# Fitting a nanobody to the edge of a monooxygenase

The binder covers one side of a helix and the neighbouring strand on an antibiotic biosynthesis monooxygenase from Rhodobacterales. This surface mixes charged side chains with small, exposed nonpolar patches.

Target sequence: MQLLCRHDLTDFDAWKAAFDQAAEERRNAGLTVLQAWREADRETRIFVLYEVNVRDKAETYLATEARLMAGRAGVTDSSHHFLQTL

Starting nanobody: QVQLVESGGGLVQAGGSLRLSCAASGFTISNGVARWYRQAPGKEREWVAAISSSGGSTYYADSVKGRFTISRDNAKNTVYLQMNSLKPEDTAVYYCNVIRFKGGENDEEYWGQGTQVTVSA

Every structure and binding outcome here comes from computation, and none has been measured. Numbering runs sequentially along each chain and follows no antibody scheme.

Initially, the binder's CDR2 loop hydrogen-bonds to target Asp56, its CDR1 meets the helix around Ala63, and its CDR3 reaches His80 on the strand. Each round makes replacements in the best binder so far, the working design.

## 1. Positions 35, 52 and 99

Binder Arg35 hydrogen-bonds to target Ala63's backbone but lies near the like-charged Arg67. Binder Ser52 bonds to target Asp56, and Ile99 grazes target Ala63 and Arg67. Should Arg35→Gly, Ser52→Asn and Ile99→Val weaken binding?

No, predicted binding is far better, and this becomes the working design. Gly35 makes no steady contact, Asn52 keeps the bond, and Val99 packs against both residues that Ile99 grazed. Binder Ser53 and Ser54 each lose a hydrogen bond, but framework Tyr37 gains target Leu68, while framework Glu44 and Arg45 gain target Arg72. Relieving charge repulsion may let the binder settle closer, though no replacement is isolated.

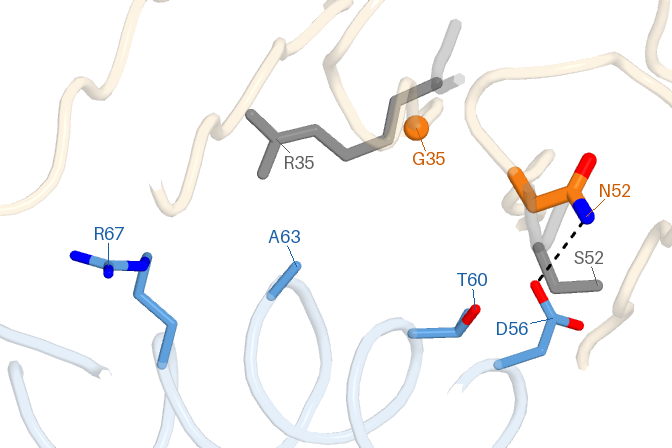
Ser52→Asn and Arg35→Gly near target Asp56, Thr60, Ala63 and Arg67, with old side chains gray, new ones orange and target residues blue. Throughout, dashed lines are the polar contacts of just the one model drawn; a bond that most other predictions lack is treated as absent in the text.

## 2. Positions 50 and 103

Binder Ala50 lightly touches target Thr60 and Thr64, and binder Gly103 brushes target His81. What affinity change is expected from Ala50→Leu and Gly103→Glu?

A large predicted decrease, so both are dropped. The variant has no reliable modelled placement. Leucine may crowd the helix, but glutamate could also be responsible.

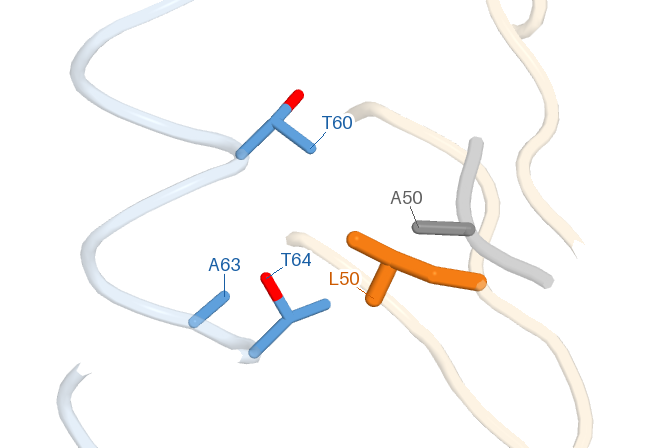
Ala50→Leu beside target Thr60, Ala63 and Thr64.

## 3. Positions 59, 105 and 107

Binder Tyr59 rests on target Thr60, and Glu105's backbone bonds to target Arg6. Binder Asp107 forms a salt bridge with target Arg67 and hydrogen bonds with Ser78 and His80. Do Tyr59→Trp, Glu105→Thr and Asp107→Arg make a weaker or stronger partner?

Much weaker, the prediction suggests, and the working design stands. No convincing complex emerges. Reversing the charge that faces target Arg67 is a plausible cause.

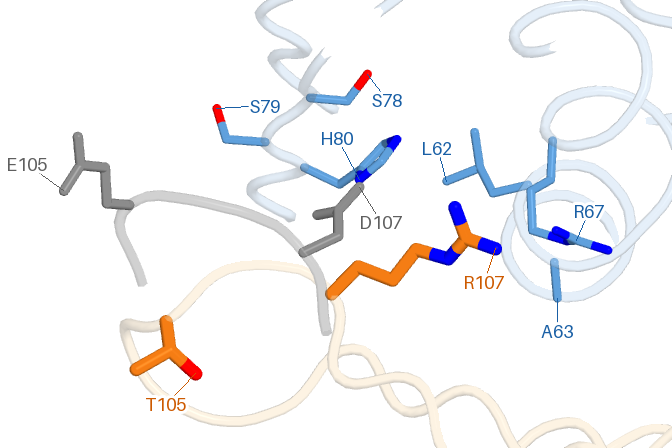
Asp107→Arg and Glu105→Thr with target Arg67, Ser78, Ser79 and His80.

## 4. Positions 57, 103 and 106

Binder Ser57 has no steady contact, Gly103 skims target His81, and Asn106 hydrogen-bonds to target Arg6. Should Ser57→His, Gly103→Leu and Asn106→Arg bind worse?

Yes, far worse by prediction, so none is kept. His57 and Leu103 make only glancing contacts. Arg106 gains a salt bridge to target Asp77 but approaches target Arg6, which loses its bond to binder Glu105. The repulsion may outweigh the new pairing.

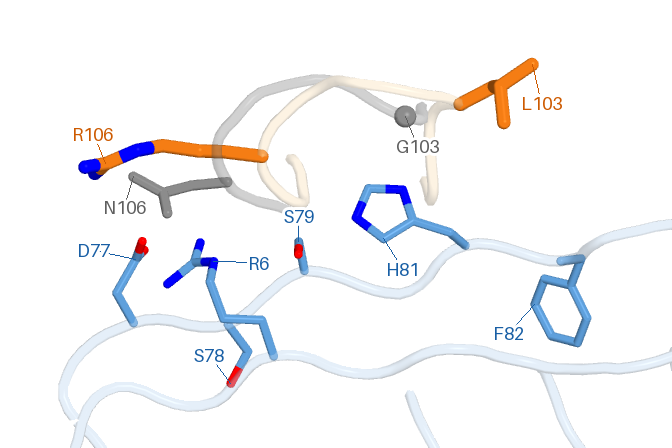
Asn106→Arg and Gly103→Leu near target Arg6, Asp77, His81 and Phe82.

## 5. Positions 33, 59 and 107

Binder Val33 packs against target Glu59, Thr60 and Ala63, Tyr59 against target Thr60, and Asp107 pairs with target Arg67. How should affinity respond to Val33→Ile, Tyr59→Arg and Asp107→Leu?

It is predicted to fall sharply, and the variant is discarded. Its position on the target is uncertain. Leucine cannot reproduce aspartate's salt bridge or side-chain hydrogen bonds, which may contribute.

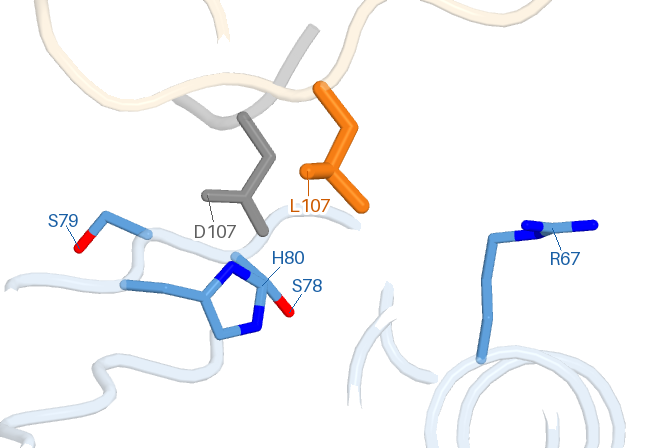
Asp107→Leu among target Arg67, Ser78, Ser79 and His80.

## 6. Positions 52 and 101

Binder Asn52 bonds to target Asp56, while binder Phe101 lies against target Glu59, Leu62, Ala63 and His80. Is the partner weaker or stronger with Asn52→Asp and Phe101→Pro?

It appears far weaker in the computation, leaving the working design unchanged. No trustworthy pose is found. Aspartate would face another acid, and proline would remove a ring spanning helix and strand while constraining the loop.

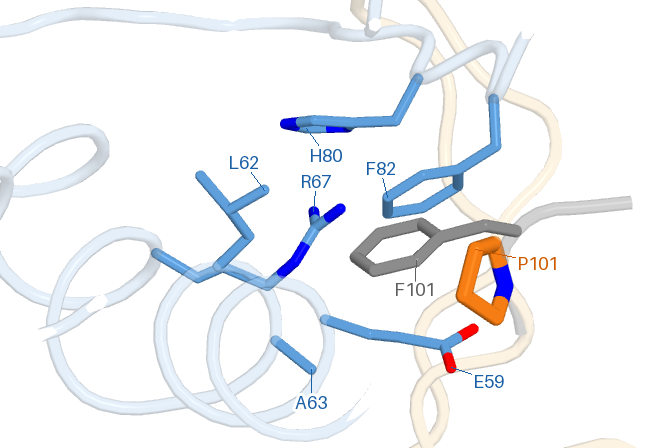
Phe101→Pro, overlaid on the earlier design's pose, near target Glu59, Leu62, Ala63 and His80.

## 7. Positions 59, 99 and 109

Binder Tyr59 contacts target Thr60, Val99 contacts target Ala63 and Arg67, and Glu109 forms a salt bridge with that arginine. Should Tyr59→Ile, Val99→Tyr and Glu109→Pro impair binding?

Yes, severely according to the model, and they are set aside. The binder finds no dependable placement. Tyrosine may overfill valine's space, and proline offers target Arg67 no countercharge.

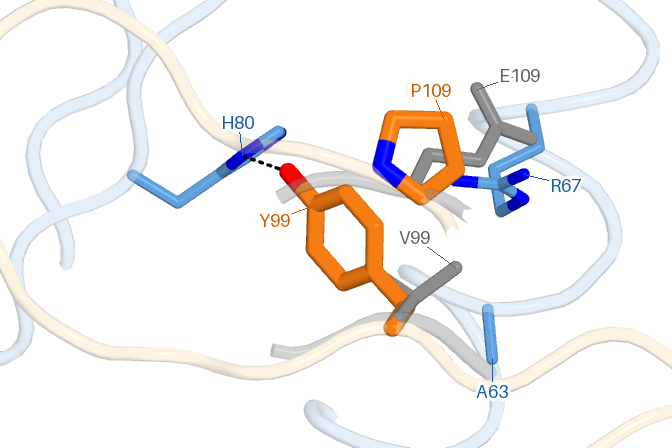
Val99→Tyr and Glu109→Pro beside target Ala63, Arg67 and His80.

## 8. Positions 57, 104 and 107

Binder Ser57 lacks a steady partner, Gly104 grazes target Ser79 and His81, and Asp107 links target Arg67 to the strand. What is expected of affinity after Ser57→Gly, Gly104→Phe and Asp107→Ser?

A steep computed decline, so the working design remains. The complex cannot be placed with confidence. Serine is polar but cannot supply the lost charge, and phenylalanine may disturb a turn that suits glycine.

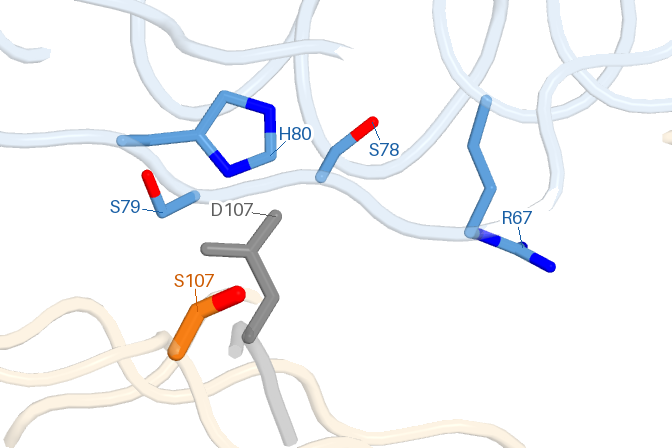
Asp107→Ser with target Arg67, Ser78, Ser79 and His80.

## 9. Positions 33, 50 and 59

Binder Val33, Ala50 and Tyr59 all meet the target helix around Thr60, the alanine only lightly. Do Val33→Thr, Ala50→Tyr and Tyr59→Leu give a weaker or stronger partner?

A much weaker one is predicted, and none carries forward. No reliable arrangement emerges. As in round 2, a larger residue at binder position 50 may lack room, though the other replacements also alter helix packing.

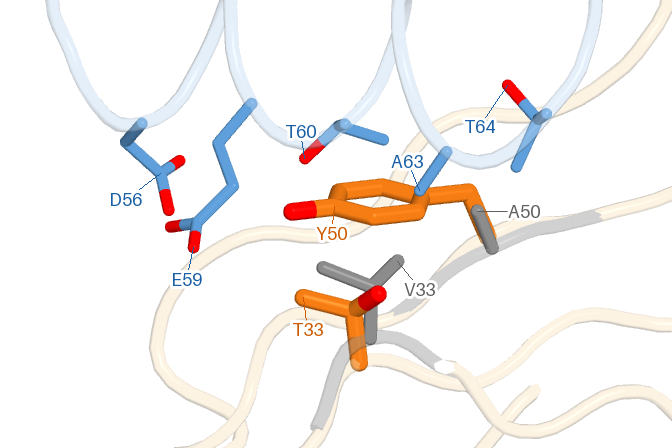
Ala50→Tyr and Val33→Thr, overlaid on the earlier design's pose, near target Glu59, Thr60, Ala63 and Thr64.

## 10. Positions 101, 106 and 107

Binder Phe101 covers target Leu62 and Ala63, Asn106 bonds to target Arg6, and Asp107 engages target Arg67 and His80. Should Phe101→His, Asn106→Ser and Asp107→Tyr bind less well?

Yes, predicted binding is far poorer, and the variant is dropped. Its pose is unresolved. Histidine is smaller and more polar than phenylalanine, and tyrosine removes the acid, so two central contacts may suffer together.

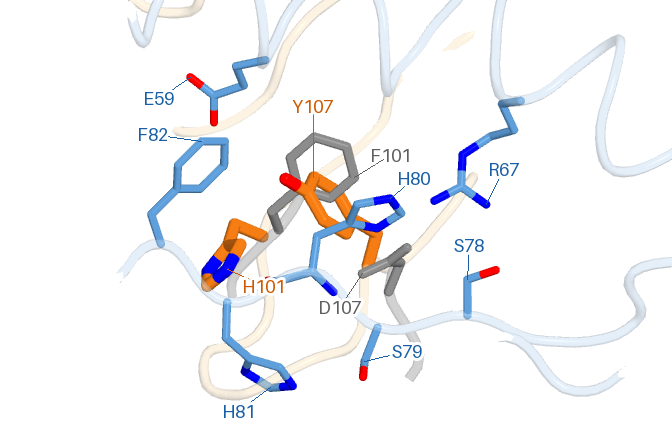
Asp107→Tyr and Phe101→His, overlaid on the earlier design's pose, near target Glu59, Arg67, His80 and Phe82.

## 11. Positions 34 and 103

Binder Ala34 has no steady target contact, and Gly103 just reaches target His81. What affinity change should follow Ala34→Met and Gly103→Asn?

A predicted increase, and both enter the working design. Met34 still lacks a steady contact, Asn103 only brushes target His81, and binder Asp107 loses some packing against target Arg67. The contacts do not explain the gain.

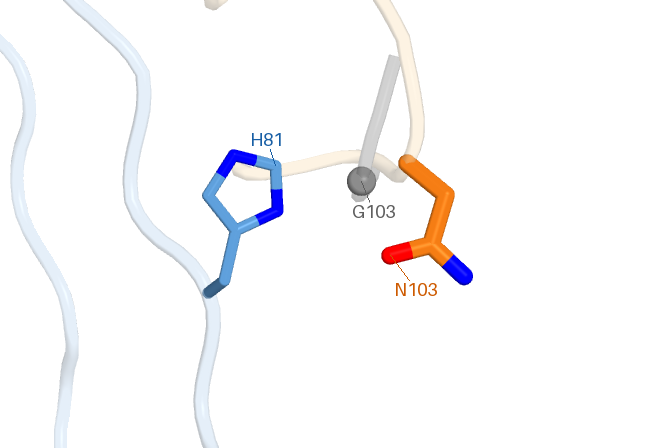
Gly103→Asn beside target His81.

## 12. Positions 54, 102 and 106

Binder Ser54 grazes target Asp56, and Lys102 grazes target His81. Binder Asn106 now hydrogen-bonds to target Arg6 and Asp77. Do Ser54→Arg, Lys102→Arg and Asn106→Ala make a weaker or stronger partner?

Stronger, it appears from the model, and all three are kept. Arg54 forms a salt bridge with target Glu59 and packs against Arg55 despite their like charges. Binder Asn52 gains bonds to target Glu59 and Asp56's backbone. Arg102 and Ala106 touch only lightly, and binder Val33, Glu105 and Asp107 each lose a contact. A richer CDR2 network may outweigh those losses.

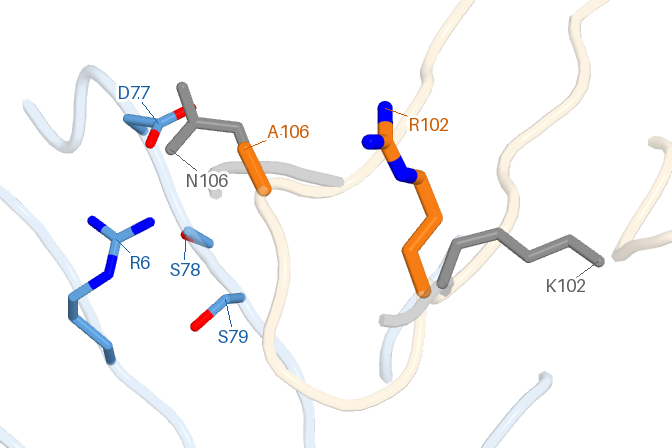
Asn106→Ala and Lys102→Arg with target Arg6, Asp77, Ser78 and Ser79.

## 13. Positions 59 and 109

Binder Tyr59 now bonds to target Asp56 and packs on Lys57 and Thr60, while binder Glu109 pairs with target Arg67. Should Tyr59→Gly and Glu109→Tyr worsen binding?

Yes, greatly in the prediction, so neither stays. Gly59 has no steady contact, and binder Asn52 loses part of its hold on target Asp56. Tyr109 preserves packing but not the salt bridge. Tyr59 may support the surrounding network as well as making its own contacts.

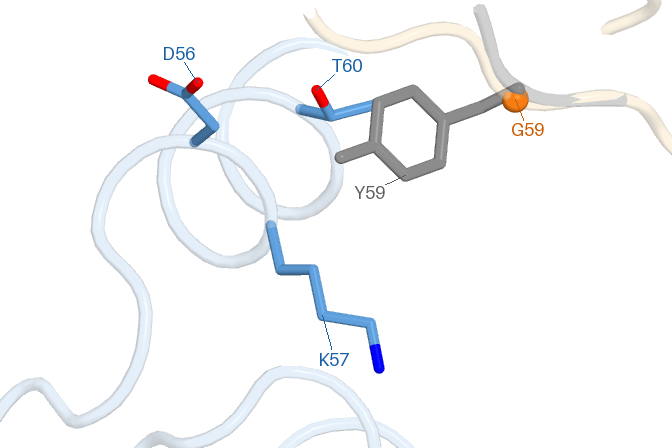
Tyr59→Gly near target Asp56, Lys57 and Thr60.

## 14. Positions 52, 54 and 103

Binder Asn52 bonds to target Asp56, Glu59 and Thr60, Arg54 pairs with target Glu59, and Asn103 skims target His80 and His81. What should Asn52→Ser, Arg54→Ser and Asn103→Gly, all returns to starting residues, do to affinity?

A decrease is predicted, and the working design holds. Both serines bond to target Asp56, and Gly103 keeps the light contacts. However, the salt bridge disappears, and binder Gly55, Ser57 and Tyr59 lose their bonds to that aspartate. The longer side chains probably help organize the loop.

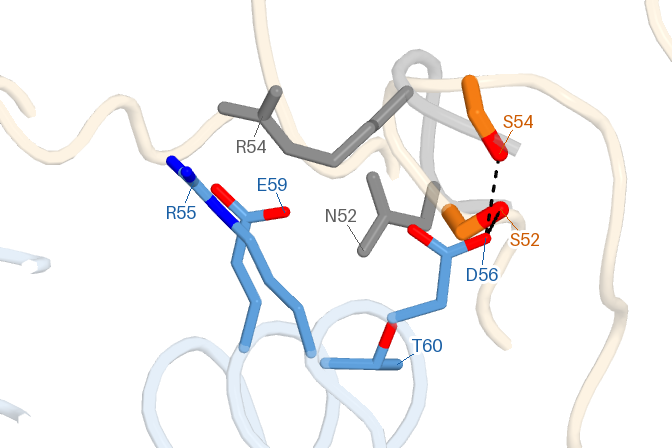
Asn52→Ser and Arg54→Ser facing target Arg55, Asp56, Glu59 and Thr60.

## 15. Positions 52, 54 and 103

Again, binder Asn52 and Arg54 engage the acidic end of the target helix, while Asn103 brushes the strand. Is the partner weaker or stronger with Asn52→Asp, Arg54→Thr and Asn103→Gly?

Weaker, the computation indicates, and these are dropped. Asp52 sits near the like-charged target Asp56, Thr54 hardly reaches it, and the same three neighbouring bonds vanish. Aspartate resembles asparagine in shape but lacks its side-chain hydrogen-bond donor, which likely matters here. A pose survives, suggesting that Asp52 alone does not explain round 6.

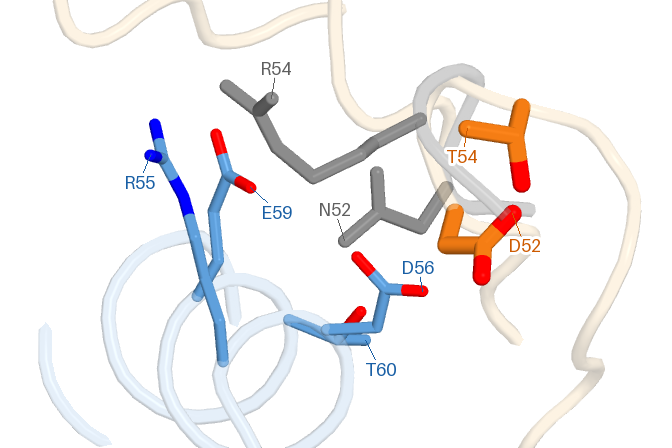
Asn52→Asp and Arg54→Thr facing target Arg55, Asp56, Glu59 and Thr60.

## 16. Positions 99, 101 and 104

Binder Val99 packs on target Ala63 and Arg67, and Phe101 spans helix and strand. Binder Gly104 now bonds through its backbone to target Ser79 and His80. Should Val99→Leu, Phe101→Ile and Gly104→Leu bind worse?

Yes, far worse as modelled, and none is retained. Leu99 keeps valine's contacts, but Ile101 only grazes target Ala63. Leu104 packs on target Glu59, His80 and Phe82 while losing the bond to Ser79. It seems to occupy part of the ring's former site without making up for its loss.

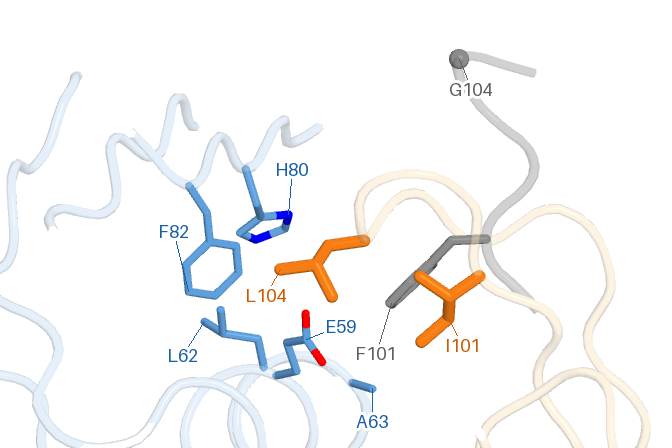
Gly104→Leu and Phe101→Ile, with the old binder overlaid on the new pose, near target Glu59, Leu62, Ala63, His80 and Phe82.

## What the target favors

The best design combines the replacements from rounds 1, 11 and 12. It has a confidently modelled interface and is predicted to bind far better than the start.

Final nanobody: QVQLVESGGGLVQAGGSLRLSCAASGFTISNGVMGWYRQAPGKEREWVAAINSRGGSTYYADSVKGRFTISRDNAKNTVYLQMNSLKPEDTAVYYCNVVRFRNGEADEEYWGQGTQVTVSA

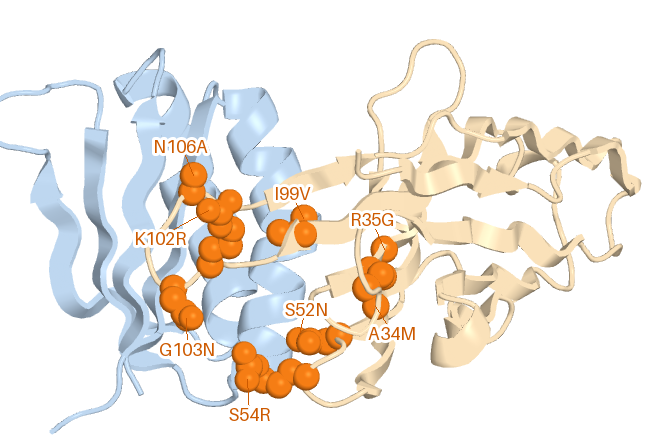
The final complex, with the target pale blue, the binder pale orange and side chains that differ from the start as orange spheres.

Because replacements always come in groups, individual preferences are inferences. Around target Asp56 and Glu59, the predictions favor hydrogen-bond donors and a positive charge, supplied by binder Asn52, Arg54 and Tyr59. Along the middle of the helix they favor compact residues at binder positions 33, 35, 50 and 99, with Phe101's ring reaching across to target His80.

Near target Arg67, they favor the acids Asp107 and Glu109 on the binder. Binder Gly104 and Asp107 hold the strand through backbone bonds, while framework Tyr37, Trp47 and Glu44 extend the interface from target Thr64 to Arg72.

The predictions discourage positive charges beside target Arg6 or Arg67, an acid facing target Asp56, and bulk at binder positions 50 or 104. Every variant that replaces binder Tyr59, Phe101 or Asp107 has far poorer predicted binding, making these the first residues to preserve.